Researcher: The target is a bacterial helix-turn-helix protein, and the binder is an antibody Fv, numbered sequentially along each chain.

Target: MDKKEKIKQDFGSHLQKLRVSKDLSIRKLASRSNLEYSQVQRIEQGKVNITLSTIHALAEGLEISTAELFTY

Starting design: VH: QVQLVQSGAEVKKPGASVKVSCKASGYIDPYSFFSWVRQAPGQGLEWMGVIALDFKPRYAQKLQGRVTMTTDTSTSTAYMELRSLRSDDTAVYYCARQNRYAADVWGQGTTVTVSS VL: DIQMTQSPSSLSASVGDRVTITCRASEDLDNNLSWYQQKPGKAPKLLIYAADNLETGVPSRFSGSGSGTDFTLTISSLQPEDFATYYCQQGDFMLTFGQGTKLEIK

Co-folded model of the target and the binder:
Amino acid sequence: MDKKEKIKQDFGSHLQKLRVSKDLSIRKLASRSNLEYSQVQRIEQGKVNITLSTIHALAEGLEISTAELFTY
Amino acid sequence: QVQLVQSGAEVKKPGASVKVSCKASGYIDPYSFFSWVRQAPGQGLEWMGVIALDFKPRYAQKLQGRVTMTTDTSTSTAYMELRSLRSDDTAVYYCARQNRYAADVWGQGTTVTVSS
Amino acid sequence: DIQMTQSPSSLSASVGDRVTITCRASEDLDNNLSWYQQKPGKAPKLLIYAADNLETGVPSRFSGSGSGTDFTLTISSLQPEDFATYYCQQGDFMLTFGQGTKLEIK
């Protein structure tokens, strides 16, 4: 697995764990983040190299800091 | 390449407890979830609960209060303990790694027989 | 709680047939539905995740479709080794399984 794929997969796994720990469905996190269901799903699957604006949207939907989103 | 190997079959009396182990071999993503699923003879799959590192276990509502799931990261082993056994707890008990949205790796199953 | 209903409960078909099994959910799942195959005496095996994604190593004759509340598993040309019980499953960490569809080969 190359480095770029591992980065995306590790972030996706961490995002899923954070979301689940807050008892949020994918649909609810997407709604709170103003993102599409498929965007959140694909991010968690490690299929997407996400943008800075998407990072901030996810942090807002999770009600955490962007720093905490990358603490893993 | 990941395998889940479960402890052997158990025969228990009503009122006893059983603790089934599930040891992972190979690499396990530290964010993986482990579900426990059981199957009574001739019946379908019944989800029992899920556990993960640094994550409060979640249990099926009908089992709340009778089940405890734990992990031991030093041995890469998950445990499921079911207390106050009844005859209708007779089943094959599976552990499964839950990756993303699905259980993609399953243990071989542990038969638990509860006989009076 | 979400109810999952599979149809049919059992099915007989011949080798070479196209087989379709359906799963209906009581709530909108978007695409969060998986399919499993279980042969007698064996653990379940993941076939399809996220409605239509084929798991690695699963033969291409298997396919999934659907979204929302209605989902379909299709075997395009039934093989003798496809005799099994098939389950749908929803959820991402707290799971619910359908009741199963037993596929018998004539």
């Amino acid at each position: 697995m190359d480095k770029k794929e591992k980065i995306k997969q590790d972030f996706g796994s961490h995002l899923q764990k954070l979301r689940v720990s807050k008892d949020l469905s994918i649909r609810k996190l997407a709604s709170r983040s103003n993102l599409e269901y498929s965007q959140v799903q694909r991010i968690e699957q490690g299929k997407v190299n996400i943008t800075l604006s998407t990072i901030h949207a996810l942090a807002e939907g999770l009600e955490i800091s962007t720093a905490e989103l990358f603490t893993y | 390449q990941v395998q889940l190997v479960q402890s052997g079959a158990e025969v228990k009396k009503p009122g006893a407890s059983v603790k089934v182990s599930c040891k992972a071999s190979g690499y396990i993503d530290p964010y993986s979830f482990f579900s426990w699923v059981r199957q009574a003879p001739g019946q379908g799959l019944e989800w029992m609960g899920v556990i993960a590192l640094d994550f409060k276990p979640r249990y099926a509502q009908k089992l709340q209060g009778r089940v405890t799931m734990t992990t031991d990261t030093s041995t890469s082993t998950a445990y499921m303990e079911l207390r106050s056994l009844r005859s209708d707890d007779t089943a094959v008990y599976y552990c499964a790694r839950q990756n993303r949205y699905a259980a993609d790796v399953w243990g071989q199953g542990t038969t638990v027989t509860v006989s009076s | 709680d979400i109810q999952m209903t599979q149809s049919p409960s059992s099915l007989s078909a011949s080798v070479g047939d196209r087989v379709t099994i359906t799963c209906r959910a009581s709530e909108d799942l978007d695409n969060n539905l998986s399919w499993y195959q279980q042969k007698p005496g064996k653990a379940p095996k993941l076939l399809i995740y996220a409605a239509d994604n084929l798991e690695t190593g699963v033969p291409s004759r298997f396919s999934g479709s659907g979204s929302g509340t209605d989902f379909t598993l299709t075997i395009s040309s039934l093989q003798p080794e496809d005799f099994a019980t098939y389950y749908c499953q929803q959820g991402d960490f707290m799971l619910t399984f359908g009741q199963g569809t037993k596929l018998e080969i004539k």

What is the site like?

Modeller: It is mostly helical and polar, spanning Gln9 to Arg27 and Tyr37 to Lys47, with hydrophobic spots at Val20 and Ile26. I label binder residues heavy or light; unlabelled ones are the target's. All structures and binding effects here are computed and would need confirming by experiment.

Researcher: What happens with heavy arginine 100 to lysine and light aspartate 30 to glycine?

Modeller: Computed binding goes up, making this variant the running best. Heavy Lys100 gives up arginine's hydrogen bond to the Glu44 backbone but bonds to Gln9, keeping Ser13 and Gln45. Light Gly30 largely leaves Tyr37, while the backbones of light Leu29 and Asn31 gain bonds to Gln41. Glycine may let the loop settle closer, though either substitution could be responsible.

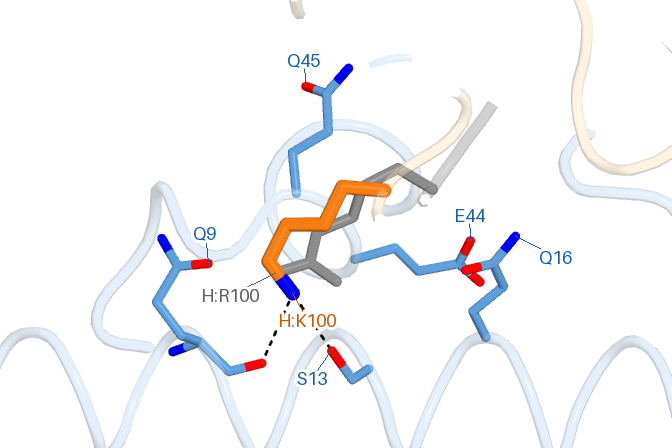
Heavy arginine 100 to lysine near Gln9, Ser13 and Gln45, with the old side chain gray, the new orange and target residues blue. The close-ups each come from a single predicted structure, whose polar contacts are dashed; the text follows the consensus of the predictions, so the two can differ.

Researcher: And light phenylalanine 93 to glycine?

Modeller: Computed binding rises again, and the substitution stays. The ring lay against Val20, which glycine only grazes, but heavy Arg58 now rests on Asp23 and the heavy Lys100 backbone bonds to Gln16. Removing bulk may help neighbouring loops seat.

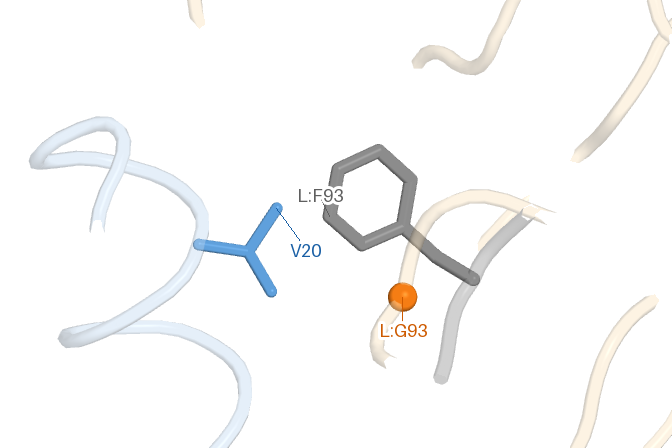
Light phenylalanine 93 to glycine beside Val20.

Researcher: What about heavy tyrosine 31 to asparagine?

Modeller: Computed binding is essentially unchanged, so tyrosine remains. Its ring covers Ser13, His14 and Tyr72, whereas asparagine reaches only Ser13. That extra packing seems worth little in this design.

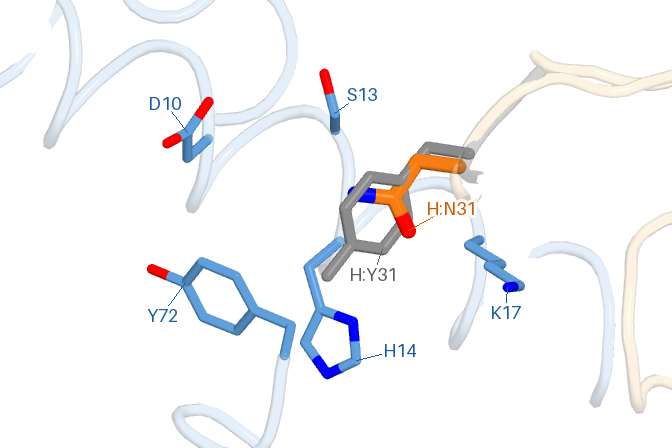
Heavy tyrosine 31 to asparagine near Ser13, His14 and Tyr72.

Researcher: Heavy tyrosine 101 to leucine, with light asparagine 53 to aspartate?

Modeller: The pair raises computed binding and joins the running best. Heavy Leu101 loses tyrosine's bond to the Gln45 backbone but nestles against Gln16, Glu44 and Gln45. Light Asp53 forms a salt bridge with Lys47, where asparagine had no lasting contact. Heavy Gln98 and Asn99 gain bonds to Gln16 and Gln9, while heavy Lys100 loses its Gln9 bonds. Both shape and charge pairing could contribute.

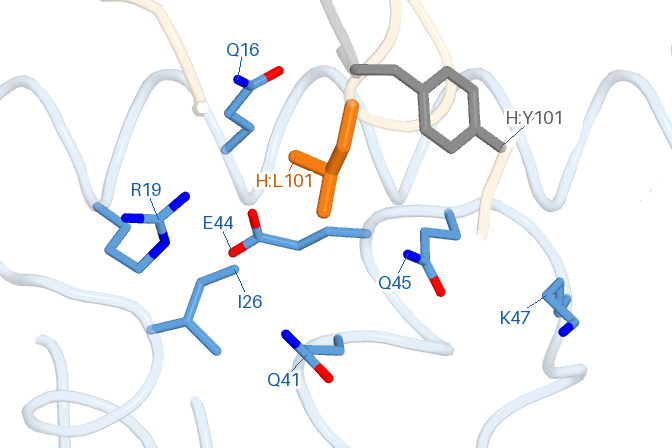
Heavy tyrosine 101 to leucine among Gln16, Glu44 and Gln45.

Researcher: How about heavy leucine 53 to phenylalanine and light glycine 93 to arginine?

Modeller: Computed binding goes down sharply, and neither is kept. Heavy Phe53 retains the backbone bond to Lys17. Light Arg93, replacing an almost contact-free glycine, lies along Asp23, Leu24 and Ser25 and pairs with Asp23's charge, but heavy Gln98 loses Gln16. Bulk at light 93 may shift the fit, though the phenylalanine could also be responsible.

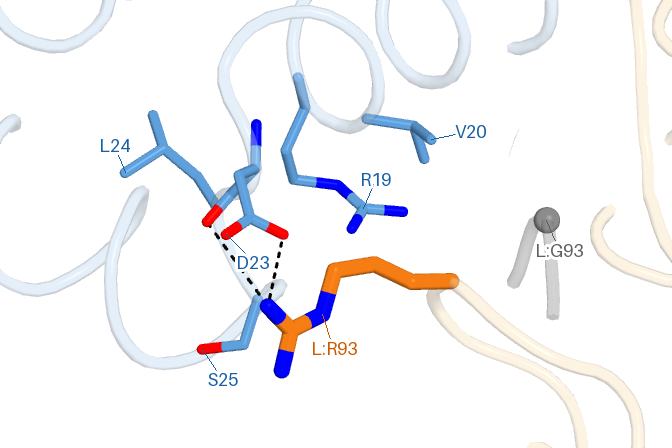
Light glycine 93 to arginine near Asp23, Leu24 and Ser25, with the old binder laid onto the new pose.

Researcher: Heavy phenylalanine 33 to leucine?

Modeller: Up goes computed binding, giving a new running best. Leucine touches Gln16, Lys17 and Val20, just as the ring did. Meanwhile heavy Leu101 and light Asp92 reach Ile26, with the aspartate also bonding to its backbone. A smaller hydrophobic side chain probably allows a closer approach.

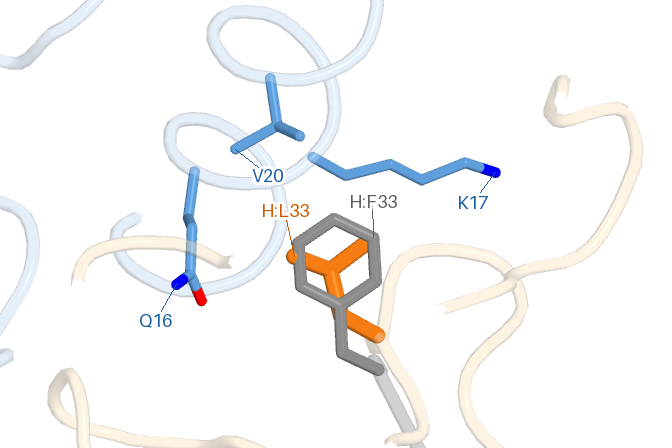
Heavy phenylalanine 33 to leucine against Gln16, Lys17 and Val20.

Researcher: What of heavy phenylalanine 55 to aspartate, plus light asparagine 32 to aspartate?

Modeller: There is a large drop in computed binding, so both are discarded. Heavy Phe55 covered Lys17, Val20 and Ser21; aspartate offers only a bond to Ser21. Light Asp32 loosens from Gln41, and the backbone bonds from heavy Pro30 and Leu53 to Lys17 disappear. Charge probably suits Val20 poorly, but the two effects cannot be separated.

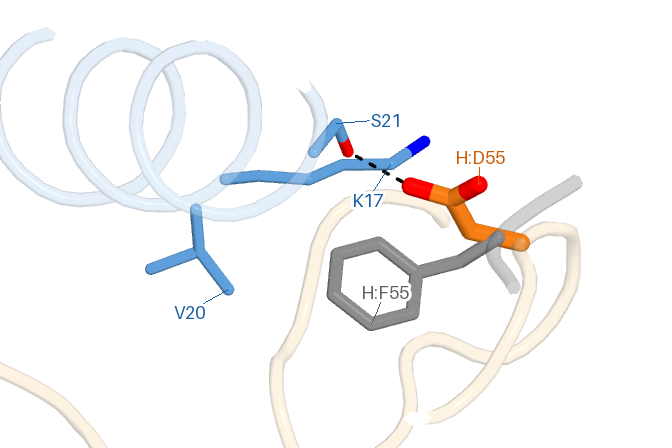
Heavy phenylalanine 55 to aspartate near Lys17, Val20 and Ser21.

Researcher: And heavy tyrosine 31 to leucine?

Modeller: Computed binding goes down, and tyrosine stays. Leucine preserves the packing against Asp10, Ser13, His14 and Tyr72 but cannot make the hydrogen bond that tyrosine now has with Asp10. Heavy Gln98 and Asn99 lose bonds too. The Asp10 bond was absent when asparagine was tried, which may explain why that substitution was tolerated.

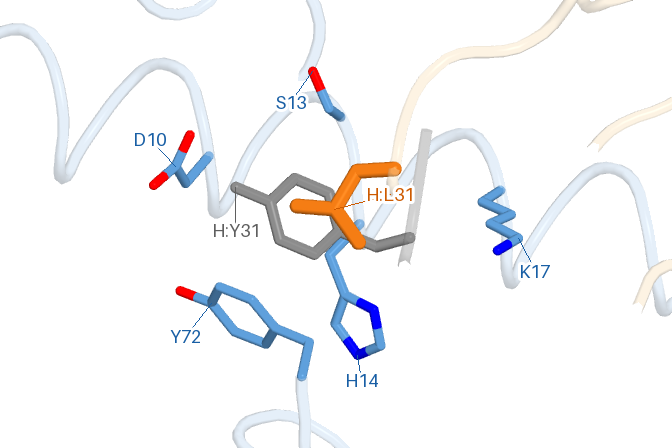
Heavy tyrosine 31 to leucine near Asp10, Ser13, His14 and Tyr72.

Researcher: Heavy alanine 52 to glutamine?

Modeller: Computed binding falls steeply, so alanine is retained. It sat against Lys17. Glutamine bonds to the Lys17 and Ser21 backbones and touches Val20, but heavy Pro30 loses its Lys17 bond and heavy Tyr31 leaves Asp10. The longer side chain seems to displace the adjacent loop.

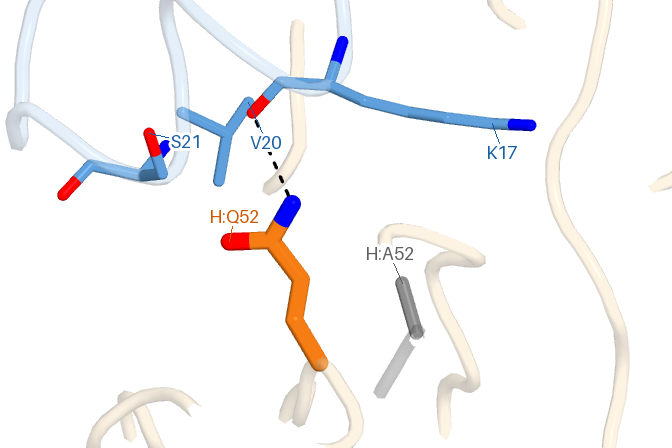
Heavy alanine 52 to glutamine near Lys17, Val20 and Ser21.

Researcher: What if heavy tyrosine 31 to leucine comes with light aspartate 92 to serine?

Modeller: This variant sends computed binding far down and is set aside. Heavy Leu31 again lacks the Asp10 bond. Light Ser92 bonds to Gln16, Arg19 and Glu44, but gives up aspartate's salt bridge with Arg19 and its bond to the Ile26 backbone. The loss exceeds that with leucine alone, suggesting that neutral bonds do not replace the charge pair.

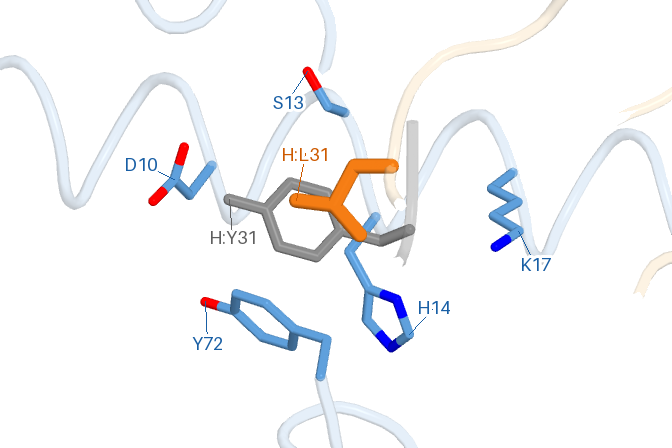
Heavy tyrosine 31 to leucine near Asp10, His14 and Tyr72.

Researcher: Heavy lysine 100 to serine, alongside light alanine 50 to serine?

Modeller: Computed binding drops a long way, and the running best stands. Heavy Lys100 lay against Gln9 and Gln45, while serine holds no lasting contact. Light Ser50 only brushes Gln45, where alanine packed. Both may strip nonpolar contact from around Gln45, in unknown shares.

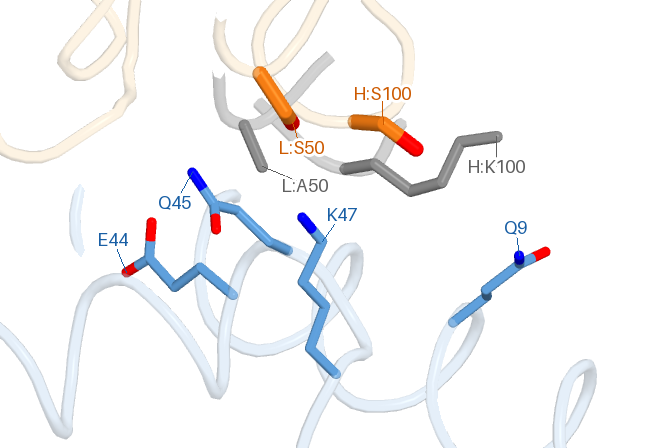
Heavy lysine 100 to serine and light alanine 50 to serine near Gln9 and Gln45.

Researcher: Light glycine 30 to asparagine?

Modeller: It lowers computed binding and is not kept. Asparagine rests on Tyr37 and Gln41, which glycine scarcely touched, but the backbone bonds from light Leu29 to Tyr37 and light Asn31 to Gln41 vanish. Those bonds may depend on glycine's small size or flexibility.

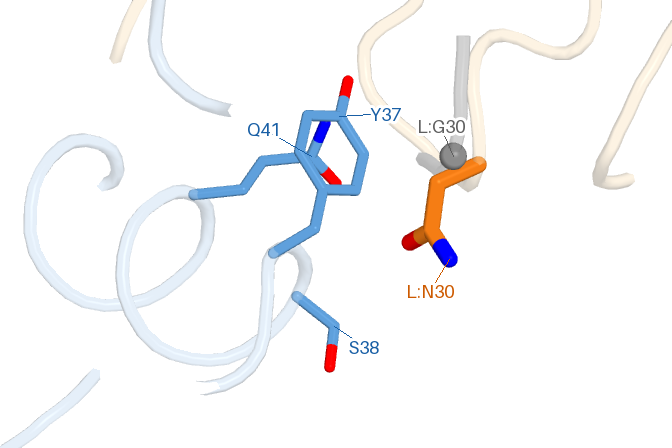
Light glycine 30 to asparagine beside Tyr37 and Gln41.

Researcher: And light asparagine 32 to serine?

Modeller: Computed binding declines, so asparagine remains. It packed against Gln41, and serine hardly reaches Gln41 or Gln45. Heavy Asn99 and Lys100 also lose Gln9, so the shorter side chain may leave the interface less supported.

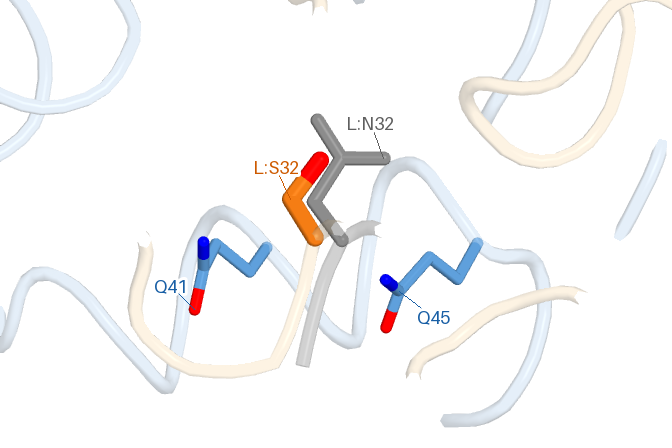
Light asparagine 32 to serine near Gln41 and Gln45.

Researcher: What does light glycine 30 to tryptophan do?

Modeller: Computed binding goes down greatly, and glycine stays. The ring adds packing against Ser38 and Gln41, but light Asp28, Leu29 and Asn31 lose their backbone bonds to Arg27, Tyr37 and Gln41. As with asparagine, a side chain here appears to lift the loop away.

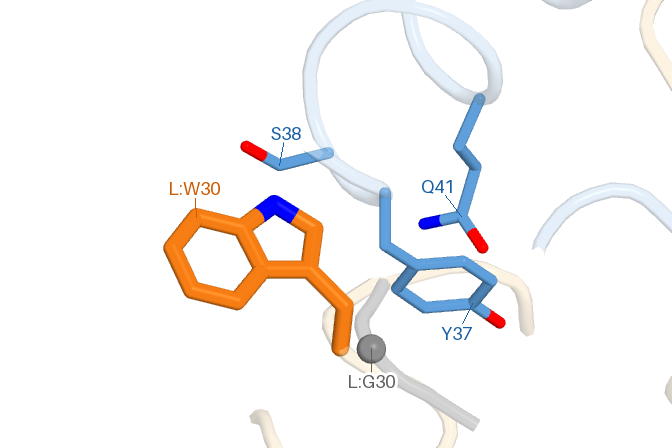
Light glycine 30 to tryptophan near Tyr37, Ser38 and Gln41.

Researcher: Heavy tyrosine 31 to phenylalanine, with heavy arginine 58 to tyrosine?

Modeller: Together they cut computed binding severely, and both are dropped. Heavy Phe31 lacks the hydroxyl for Asp10 and lies against His14, Lys17 and Tyr72. Heavy Tyr58 packs against Val20 and keeps a bond to its backbone, but loses the Ser21 backbone bond and the Asp23 salt bridge. Either loss of polar contact could matter.

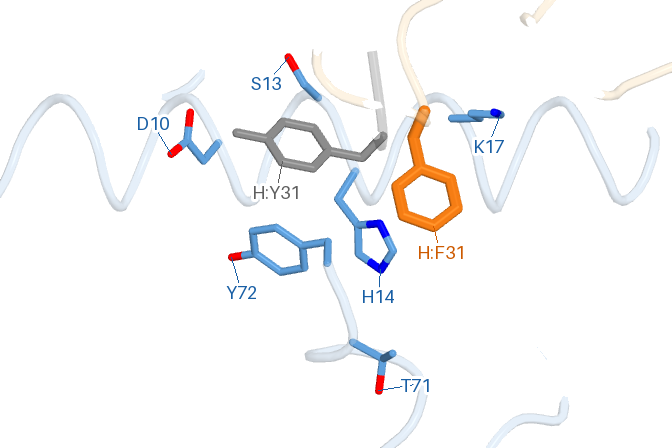
Heavy tyrosine 31 to phenylalanine near Asp10, His14, Lys17 and Tyr72.

Researcher: Heavy arginine 58 to lysine?

Modeller: Computed binding holds about level, and arginine is retained. Lysine trades the bonds to the Val20 and Ser21 backbones for packing against Val20, while preserving the Asp23 salt bridge. Positive charge seems to be the main requirement.

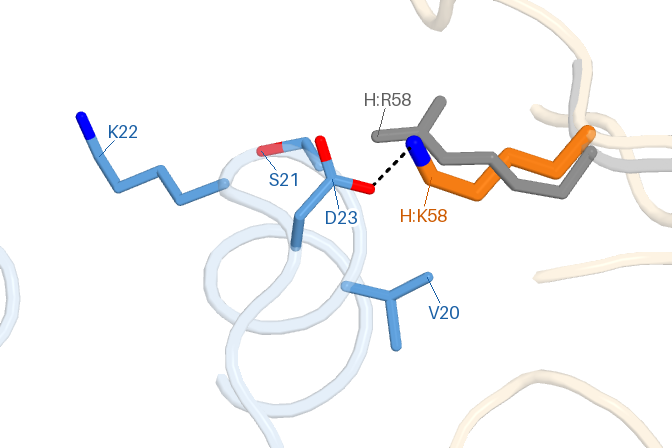
Heavy arginine 58 to lysine near Val20, Ser21 and Asp23.

Researcher: And light aspartate 53 to glycine?

Modeller: Computed binding goes down markedly, so aspartate stays. The Lys47 salt bridge disappears and glycine makes no lasting contact. With no other contact changing, this points to the charge pair as important.

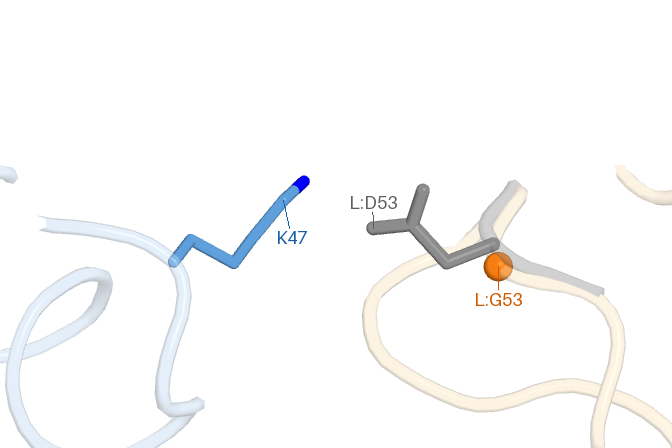
Light aspartate 53 to glycine near Lys47.

Researcher: Which design comes out best overall?

Modeller: The one carrying heavy Leu33, Lys100 and Leu101 with light Gly30, Asp53 and Gly93. Its computed binding is far above the starting design's, and its interface is predicted with confidence.

Final design: VH: QVQLVQSGAEVKKPGASVKVSCKASGYIDPYSLFSWVRQAPGQGLEWMGVIALDFKPRYAQKLQGRVTMTTDTSTSTAYMELRSLRSDDTAVYYCARQNKLAADVWGQGTTVTVSS VL: DIQMTQSPSSLSASVGDRVTITCRASEDLGNNLSWYQQKPGKAPKLLIYAADDLETGVPSRFSGSGSGTDFTLTISSLQPEDFATYYCQQGDGMLTFGQGTKLEIK

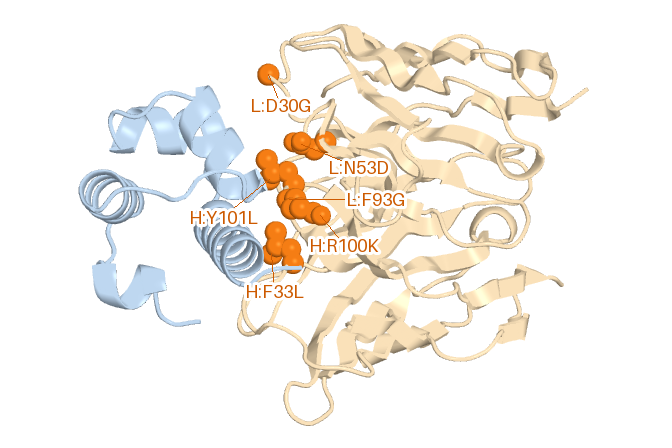
The final complex, with the target pale blue, the binder pale orange and side chains that differ from the start as orange spheres.

Researcher: So what does this target want from a binder?

Modeller: The predictions favor complementary charges: light Asp53 for Lys47, light Asp92 for Arg19, and arginine or lysine at heavy 58 for Asp23. They favor leucine at heavy 33 against Gln16, Lys17 and Val20, heavy Tyr31 once it can bond to Asp10, and light Asn32 against Gln41. Heavy Phe55 over Val20 and heavy Lys100 and Leu101 around Gln45 also look useful, though they were only changed in pairs.

Small residues are favored at light 30, light 93 and heavy 52. Avoid bulk there, and avoid trading salt bridges or backbone hydrogen bonds for extra side-chain contact, which repeatedly accompanies lower computed binding.